Client: The target is the archaeal UPF0248 protein AKJ54_00065: MGPKDVLDKLKWHPDYEIDKAKVKIVHRGKTKSQRTIRGENILELGSGFMKIRRGNKTVKIPYHRVLKIENSKGVIWRKES

The starting antibody Fv, numbered sequentially along each chain, is: VH: QVQLQESGPGLVKPSETLSLTCTVSGFSSGNSYIHWVRQAPGKGLEWLGVINTLGIARYNTPFTSRLTISVDTSKNQFSLKLSSVTAADTAVYYCARRDLRYFDHWGQGTLVTVSS VL: EIVLTQSPDFQSVTPKEKVTITCRASQSVGIYFHWYQQKPDQSPKLLIKHIDILASGIPSRFSGSGSGTDFTLTINSLEAEDAATYYCQQTRQFPPTFGQGTKLEIK

A model of the two together, with the target as the first chain:
Amino acid sequence: MGPKDVLDKLKWHPDYEIDKAKVKIVHRGKTKSQRTIRGENILELGSGFMKIRRGNKTVKIPYHRVLKIENSKGVIWRKES
Amino acid sequence: QVQLQESGPGLVKPSETLSLTCTVSGFSSGNSYIHWVRQAPGKGLEWLGVINTLGIARYNTPFTSRLTISVDTSKNQFSLKLSSVTAADTAVYYCARRDLRYFDHWGQGTLVTVSS
Amino acid sequence: EIVLTQSPDFQSVTPKEKVTITCRASQSVGIYFHWYQQKPDQSPKLLIKHIDILASGIPSRFSGSGSGTDFTLTINSLEAEDAATYYCQQTRQFPPTFGQGTKLEIK
């Protein structure tokens, strides 16, 4: 089960559970750098990428950059190492 | 493609229960939110409630005592029952599917008239 | 409950003109704001999602803008087929709510 499948399950939750998620990604160009995307900023879940609002721009994030997905209950998906 | 179709009797007597079915075809996923929205003749859109395929439902506050939304997953059918109807419940009733936060597919709607 | 108030209620417009419809929310809705188009005797259709993103198949003459509580739908060169009622919607809080609608007629 990949990160898109987990995010899809969250978006179909009746209490807007995707808005409560935190999605950690690898930041391009930095070996140890990570960035957290708040679920409330996800605009679209595409087949190979998610589209997010960052400031006043729209950015596409490929799912392979996702390291971890968590919500209020803890980590619900993690990339295998 | 995903399609939604409302069905039910077009005429309901006052004080009785209005019953509608939304049949979903062209399935795109196992987890869907079906919303019910109505529109009185010449009026705007009024949100009634939502249900998921697990049967978890939420209702708009004015309807909590009269409205029941349910699902039969074996038939891909979602049902609405509104009890104790009056002429004020005359409307076109829609079912709609929610993507993230918006309703991306709507049924054709079915007119229900409440009259003796 | 978040109340959405549209302006104007009605507008009679000439083809090729620019049309602006506004929607004001009683409290901030962030990006959880959408527009629907309903042509006569049809069901509503998603027009714009998340303030300014056109739904699939929607012509580029439609655009959305705004933030917080104040939002605008613009039709940049009205076509006869755009005669319809337009509804704004918020999905920030349950219950989701709609504006009262703006009816556009062609002169």

Consultant: All the structures and binding effects we discuss are computed predictions, not laboratory measurements.

Client: Does heavy-chain Ser32→Tyr + Arg98→Leu make this binder stickier to the target?

Consultant: No, it is probably less sticky, by prediction. Neither it nor the starting design has a reliably modelled complex, so contacts cannot say why. The starting design remains the current lead.

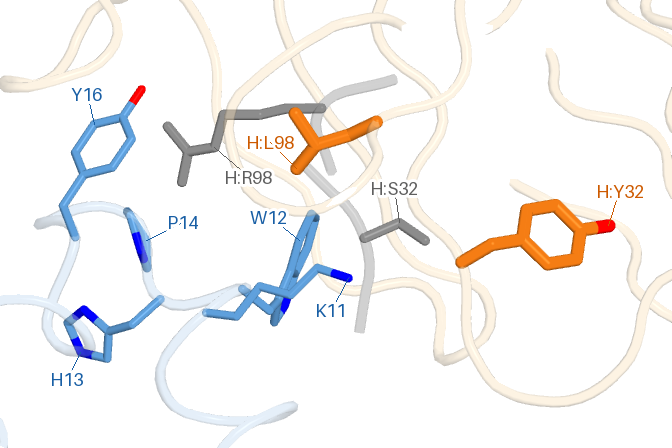
Heavy-chain Ser32→Tyr + Arg98→Leu near target Trp12, His13 and Tyr16, with old side chains gray, new ones orange and target residues blue. The close-ups each come from a single predicted structure, whose polar contacts are dashed; the text goes by what most predictions agree on, which may be fewer bonds.

Client: How does the light-chain Ile31→Leu variant bind compared with the current lead?

Consultant: It is predicted to bind more tightly and becomes the lead. A credible binding arrangement now appears, with this CDR-L1 leucine against target Arg53. Moving the side chain's branch point may improve the fit in this setting, though there are no reliable earlier contacts to compare.

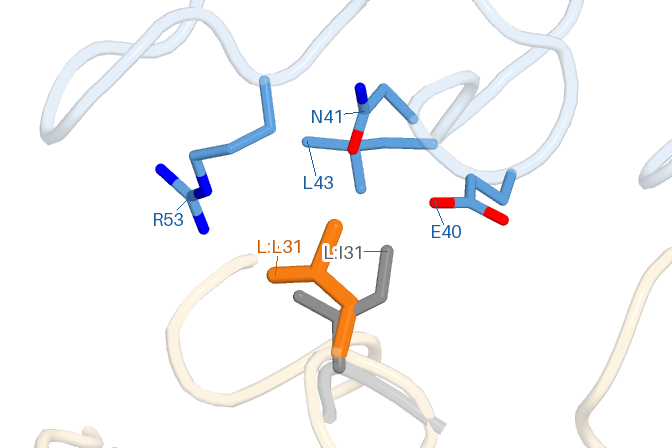
Light-chain Ile31→Leu near target Glu40, Asn41 and Arg53.

Client: Verdict on heavy-chain Asn31→Ile + light-chain His50→Asn + light-chain Ile53→Val?

Consultant: Strongly detrimental in the prediction, so the lead stays. In the lead, heavy-chain Asn31 rests on target Trp12, and both light-chain residues, in CDR-L2, touch target Leu43, with the histidine also hydrogen-bonding to its backbone. The variant cannot be placed reliably. The shorter light-chain side chains may fail to reach, but no substitution can be blamed individually.

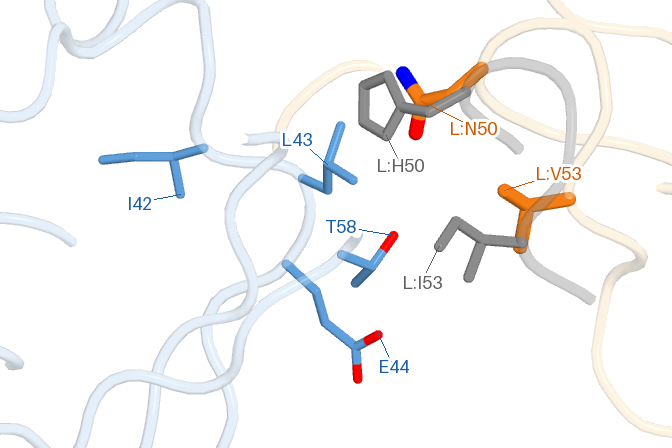
Light-chain His50→Asn + Ile53→Val near target Leu43 and Glu44.

Client: Does heavy-chain Asn31→Ser + Asp99→Ser + Arg101→Ser compromise recognition of the target?

Consultant: Yes, predicted recognition is severely compromised, and the variant is dropped. In the lead's CDR-H3, Asp99 forms a salt bridge with target Lys11, while Arg101 pairs with target Asp19 and hydrogen-bonds to the target backbone at Gly39 and Ile42. Serine has neither their charge nor their reach, which plausibly explains why no convincing complex emerges. Disturbing the contact between heavy-chain Asn31 and target Trp12 may contribute too.

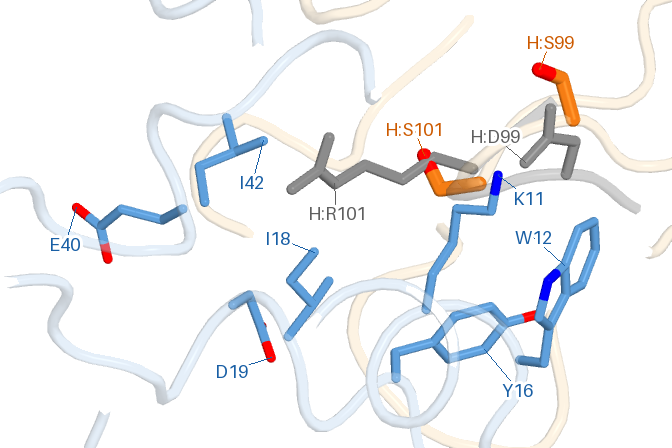
Heavy-chain Asp99→Ser + Arg101→Ser near target Lys11, Asp19 and Ile42.

Client: Does heavy-chain Arg98→Ser weaken the interaction?

Consultant: Yes, it weakens the modelled interaction, so the arginine stays. This CDR-H3 residue hydrogen-bonds to the backbone of target His13 and both lies against and hydrogen-bonds to target Tyr16. Serine is probably too short to span these residues, and the variant's placement is uncertain.

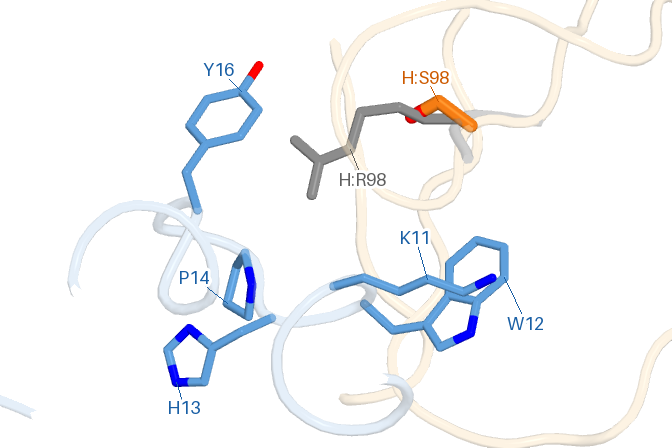
Heavy-chain Arg98→Ser laid onto the lead's pose, near target His13 and Tyr16.

Client: Does heavy-chain Tyr33→Ile make the binder stickier?

Consultant: Yes, it is predicted to be stickier and takes the lead. The CDR-H1 tyrosine covers target Trp12, His13 and Pro14, hydrogen-bonding to the backbone there. Isoleucine keeps only the packing against Trp12 and Pro14.

Meanwhile, heavy-chain Asn52 gains a hydrogen bond to the target Trp12 backbone, and heavy-chain Arg58 a salt bridge with target Asp15. The smaller side chain may let CDR-H2 settle closer, outweighing hydrogen bonds that heavy-chain Arg98 and Arg101 also lose.

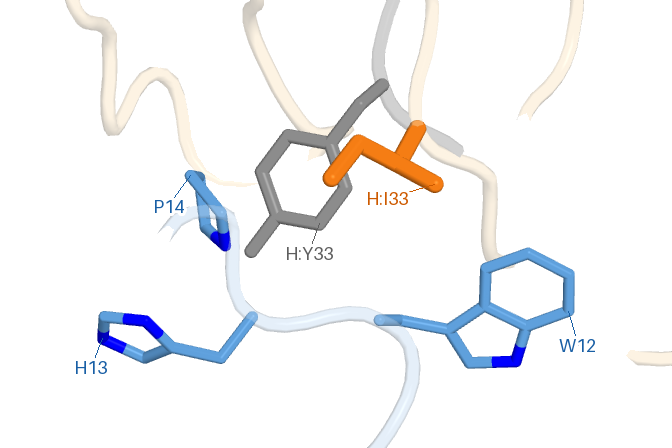
Heavy-chain Tyr33→Ile near target Trp12, His13 and Pro14.

Client: How does heavy-chain Ser32→Asn + light-chain Ile53→Tyr + light-chain Phe94→Leu compare with the current lead?

Consultant: It is expected to bind more tightly, and all three are carried forward. Light-chain Tyr53 retains the contact with target Leu43 and adds hydrogen bonds to target Glu44 and Lys51, which an isoleucine side chain cannot make. Light-chain Leu94, in CDR-L3, keeps target Tyr16 but loses Pro14. Heavy-chain position 32 only grazes target Trp12 either way.

Heavy-chain Arg98 and Arg101 also gain hydrogen bonds to the target backbone, so the benefit may be indirect, and no single substitution earns the credit.

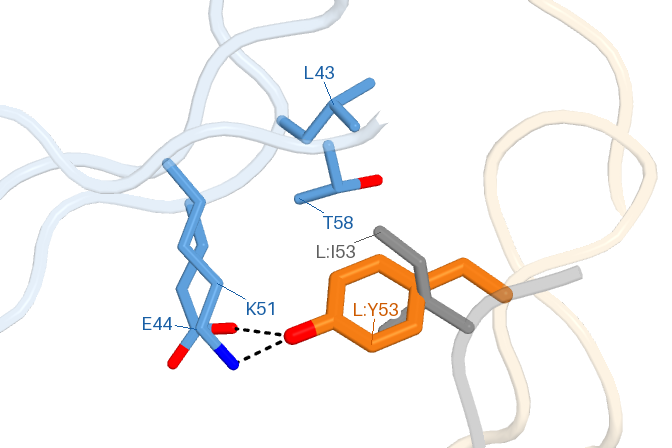
Light-chain Ile53→Tyr near target Leu43, Glu44 and Lys51.

Client: Verdict on heavy-chain Asn31→Asp + heavy-chain Arg97→Leu + light-chain Leu94→Ile?

Consultant: Highly detrimental to predicted binding, so the lead stands. Heavy-chain position 31 still touches target Trp12, while position 97 loses its marginal contact there. Light-chain position 94 stays against target Tyr16, though light-chain Thr91 loses that ring. These modest changes do not explain so large a drop.

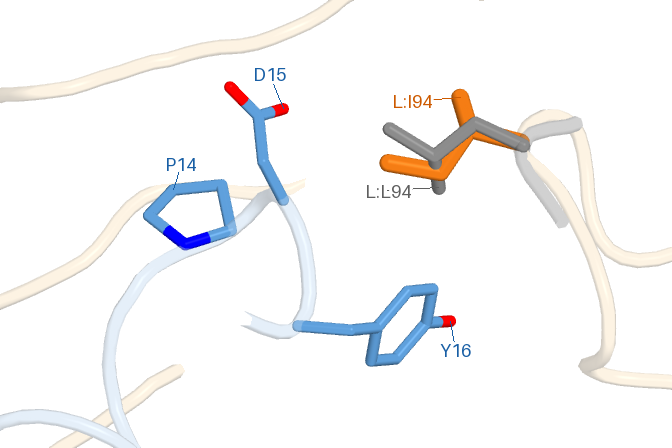
Light-chain Leu94→Ile near target Pro14, Asp15 and Tyr16.

Client: Does light-chain Tyr32→Phe compromise recognition?

Consultant: No, predicted recognition improves, giving a new lead. Either CDR-L1 ring lies against target Asp19 and Glu40, so the contacts offer no clear reason. The tyrosine makes no hydrogen bond to the target in the previous lead, and removing its hydroxyl may spare the cost of burying a polar group.

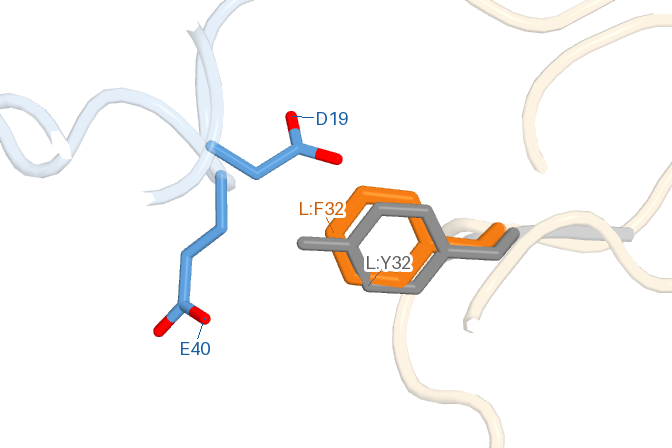
Light-chain Tyr32→Phe near target Asp19 and Glu40.

Client: Does light-chain Leu31→Ile + Phe32→Ala weaken the interaction?

Consultant: No, the computed interaction tightens, and this becomes the current lead. Alanine gives up the ring's contacts, while isoleucine touches target Glu40 and Asn41 as well as Arg53. Heavy-chain Arg101 gains a hydrogen bond to the target Glu40 backbone, and light-chain Tyr53 switches its hydrogen bonding to target Thr58.

Removing the ring may make room for its neighbours. This step reverses an earlier favorable substitution, suggesting that the best residue at light-chain position 31 may depend on its surroundings.

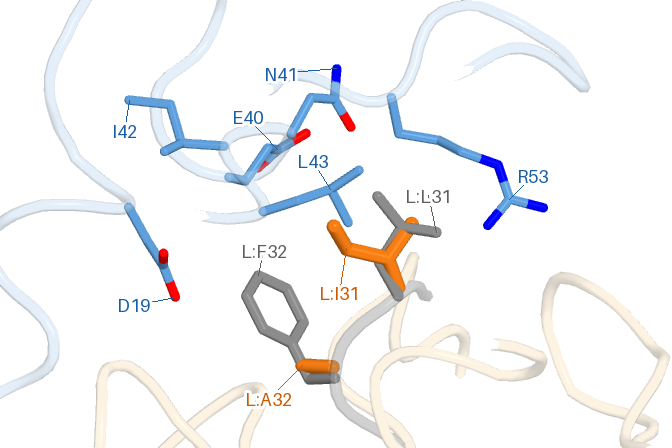
Light-chain Leu31→Ile + Phe32→Ala near target Asp19, Glu40, Asn41 and Arg53.

Client: Does heavy-chain Arg58→Gly + light-chain Tyr53→Glu make the binder stickier?

Consultant: No, it is predicted to be about equally sticky, and the lead is unchanged. Glycine loses the salt bridge with target Asp15. Glutamate stays against target Leu43 and trades the hydrogen bond to target Thr58 for a salt bridge with Lys51. The changes may cancel, or each may matter little.

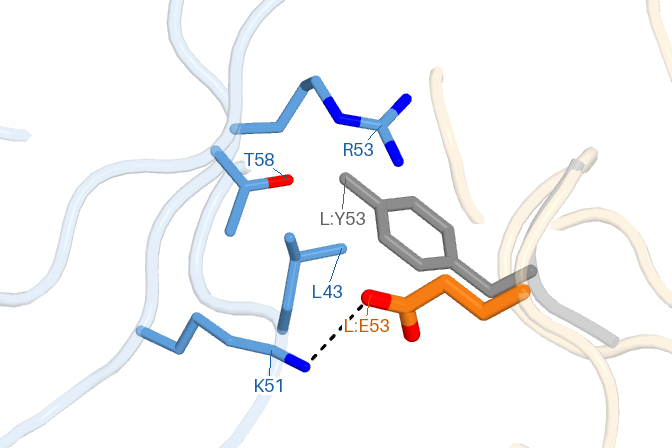
Light-chain Tyr53→Glu near target Leu43, Lys51 and Thr58.

Client: How does the light-chain Tyr53→Ile + Gln93→Arg variant bind?

Consultant: In the model it binds much as the lead does, so it is not adopted. Isoleucine keeps the contact with target Leu43 without the hydrogen bond to Thr58, suggesting that bond is dispensable. Light-chain position 93 only brushes target Tyr16 with either side chain.

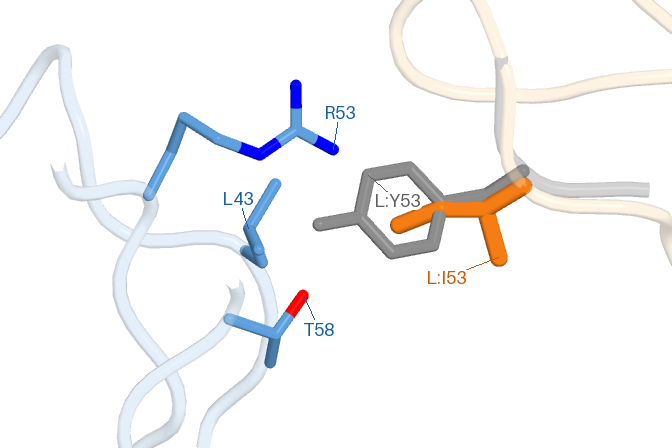
Light-chain Tyr53→Ile near target Leu43 and Thr58.

Client: Verdict on heavy-chain Asn31→Arg?

Consultant: Neutral for predicted binding, so asparagine stays. Arginine keeps the contact with target Trp12, and nearby heavy-chain residues add more. It also lies against target Lys9, where repulsion between positive charges may offset the gains.

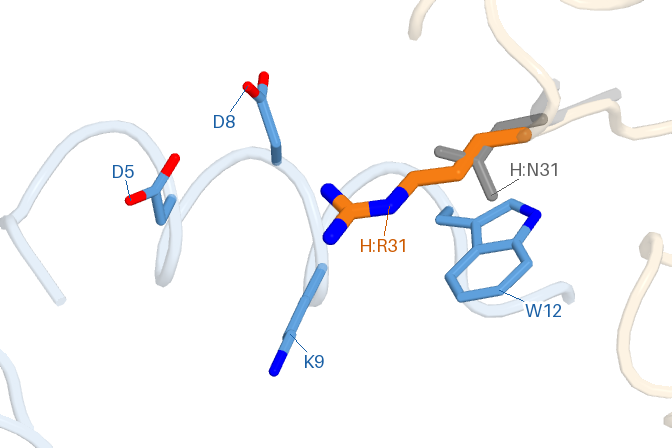
Heavy-chain Asn31→Arg near target Lys9 and Trp12.

Client: Does heavy-chain Ile33→Leu + Leu100→Asp compromise recognition?

Consultant: No, modelled recognition is essentially unaffected, and the lead holds. Heavy-chain Leu33 touches target Pro14 as well as Trp12. In CDR-H3, aspartate keeps target Leu43 but exchanges packing against target Lys11 and Ile18 for a salt bridge with that lysine. Charge pairing may compensate for the lost hydrophobic contact.

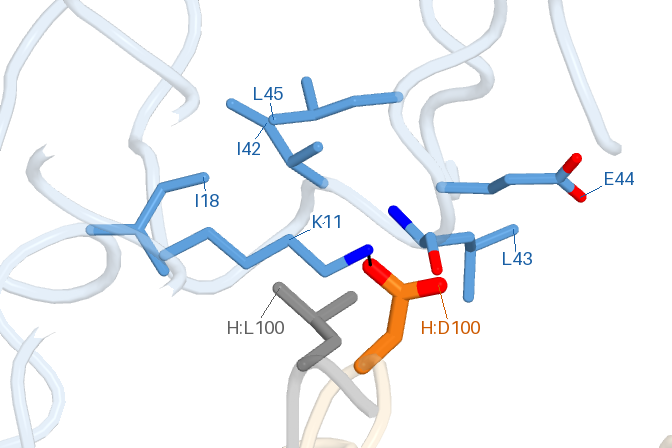
Heavy-chain Leu100→Asp near target Lys11, Ile18 and Leu43.

Client: Does light-chain Pro96→Tyr weaken the interaction?

Consultant: Yes, it is predicted to weaken it, so proline is kept. The CDR-L3 proline scarcely reaches target Tyr16, whereas tyrosine presses against it. However, light-chain Thr91 loses that ring, and heavy-chain Arg98 loses its packing and hydrogen bond at target Pro14. The added bulk may displace better contacts.

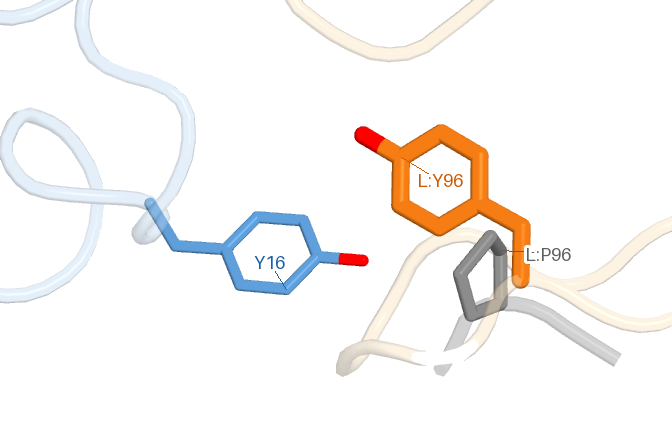
Light-chain Pro96→Tyr near target Tyr16.

Client: Which design is best overall?

Consultant: The lead from the light-chain Leu31→Ile + Phe32→Ala step, predicted to bind far better than the start. Its net substitutions are heavy-chain Ser32→Asn + Tyr33→Ile and light-chain Tyr32→Ala + Ile53→Tyr + Phe94→Leu.

Its sequence is: VH: QVQLQESGPGLVKPSETLSLTCTVSGFSSGNNIIHWVRQAPGKGLEWLGVINTLGIARYNTPFTSRLTISVDTSKNQFSLKLSSVTAADTAVYYCARRDLRYFDHWGQGTLVTVSS VL: EIVLTQSPDFQSVTPKEKVTITCRASQSVGIAFHWYQQKPDQSPKLLIKHIDYLASGIPSRFSGSGSGTDFTLTINSLEAEDAATYYCQQTRQLPPTFGQGTKLEIK

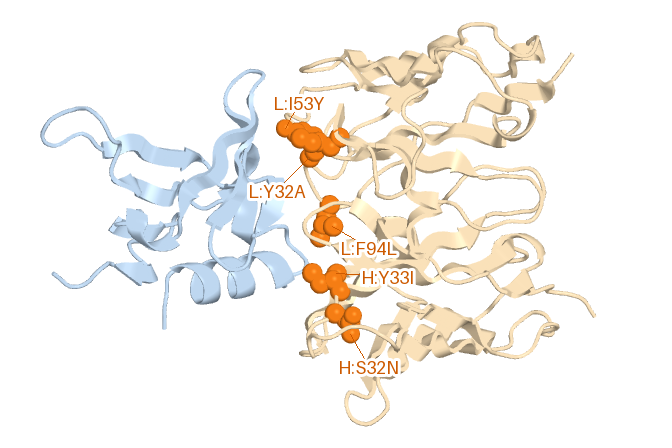
The final complex, with the target pale blue, the binder pale orange and side chains that differ from the start as orange spheres.

Client: What does this target want from a binder?

Consultant: The predictions favor a charged CDR-H3 with long reach: heavy-chain Arg98 along target His13, Pro14 and Tyr16, plus heavy-chain Asp99 and Arg101, changed only together, pairing with target Lys11 and Asp19. Around it, they favor a medium aliphatic side chain at heavy-chain position 33 against target Trp12, light-chain Ile31 beside a small residue at 32, and light-chain His50 against target Leu43. Light-chain position 53 appears to accept varied side chains that keep touching that leucine.

They argue against cutting those charged CDR-H3 residues down to serine or crowding target Tyr16 with a ring at light-chain position 96. Replacing light-chain His50 or heavy-chain Arg97 also looks risky, though that evidence comes only from combined substitutions.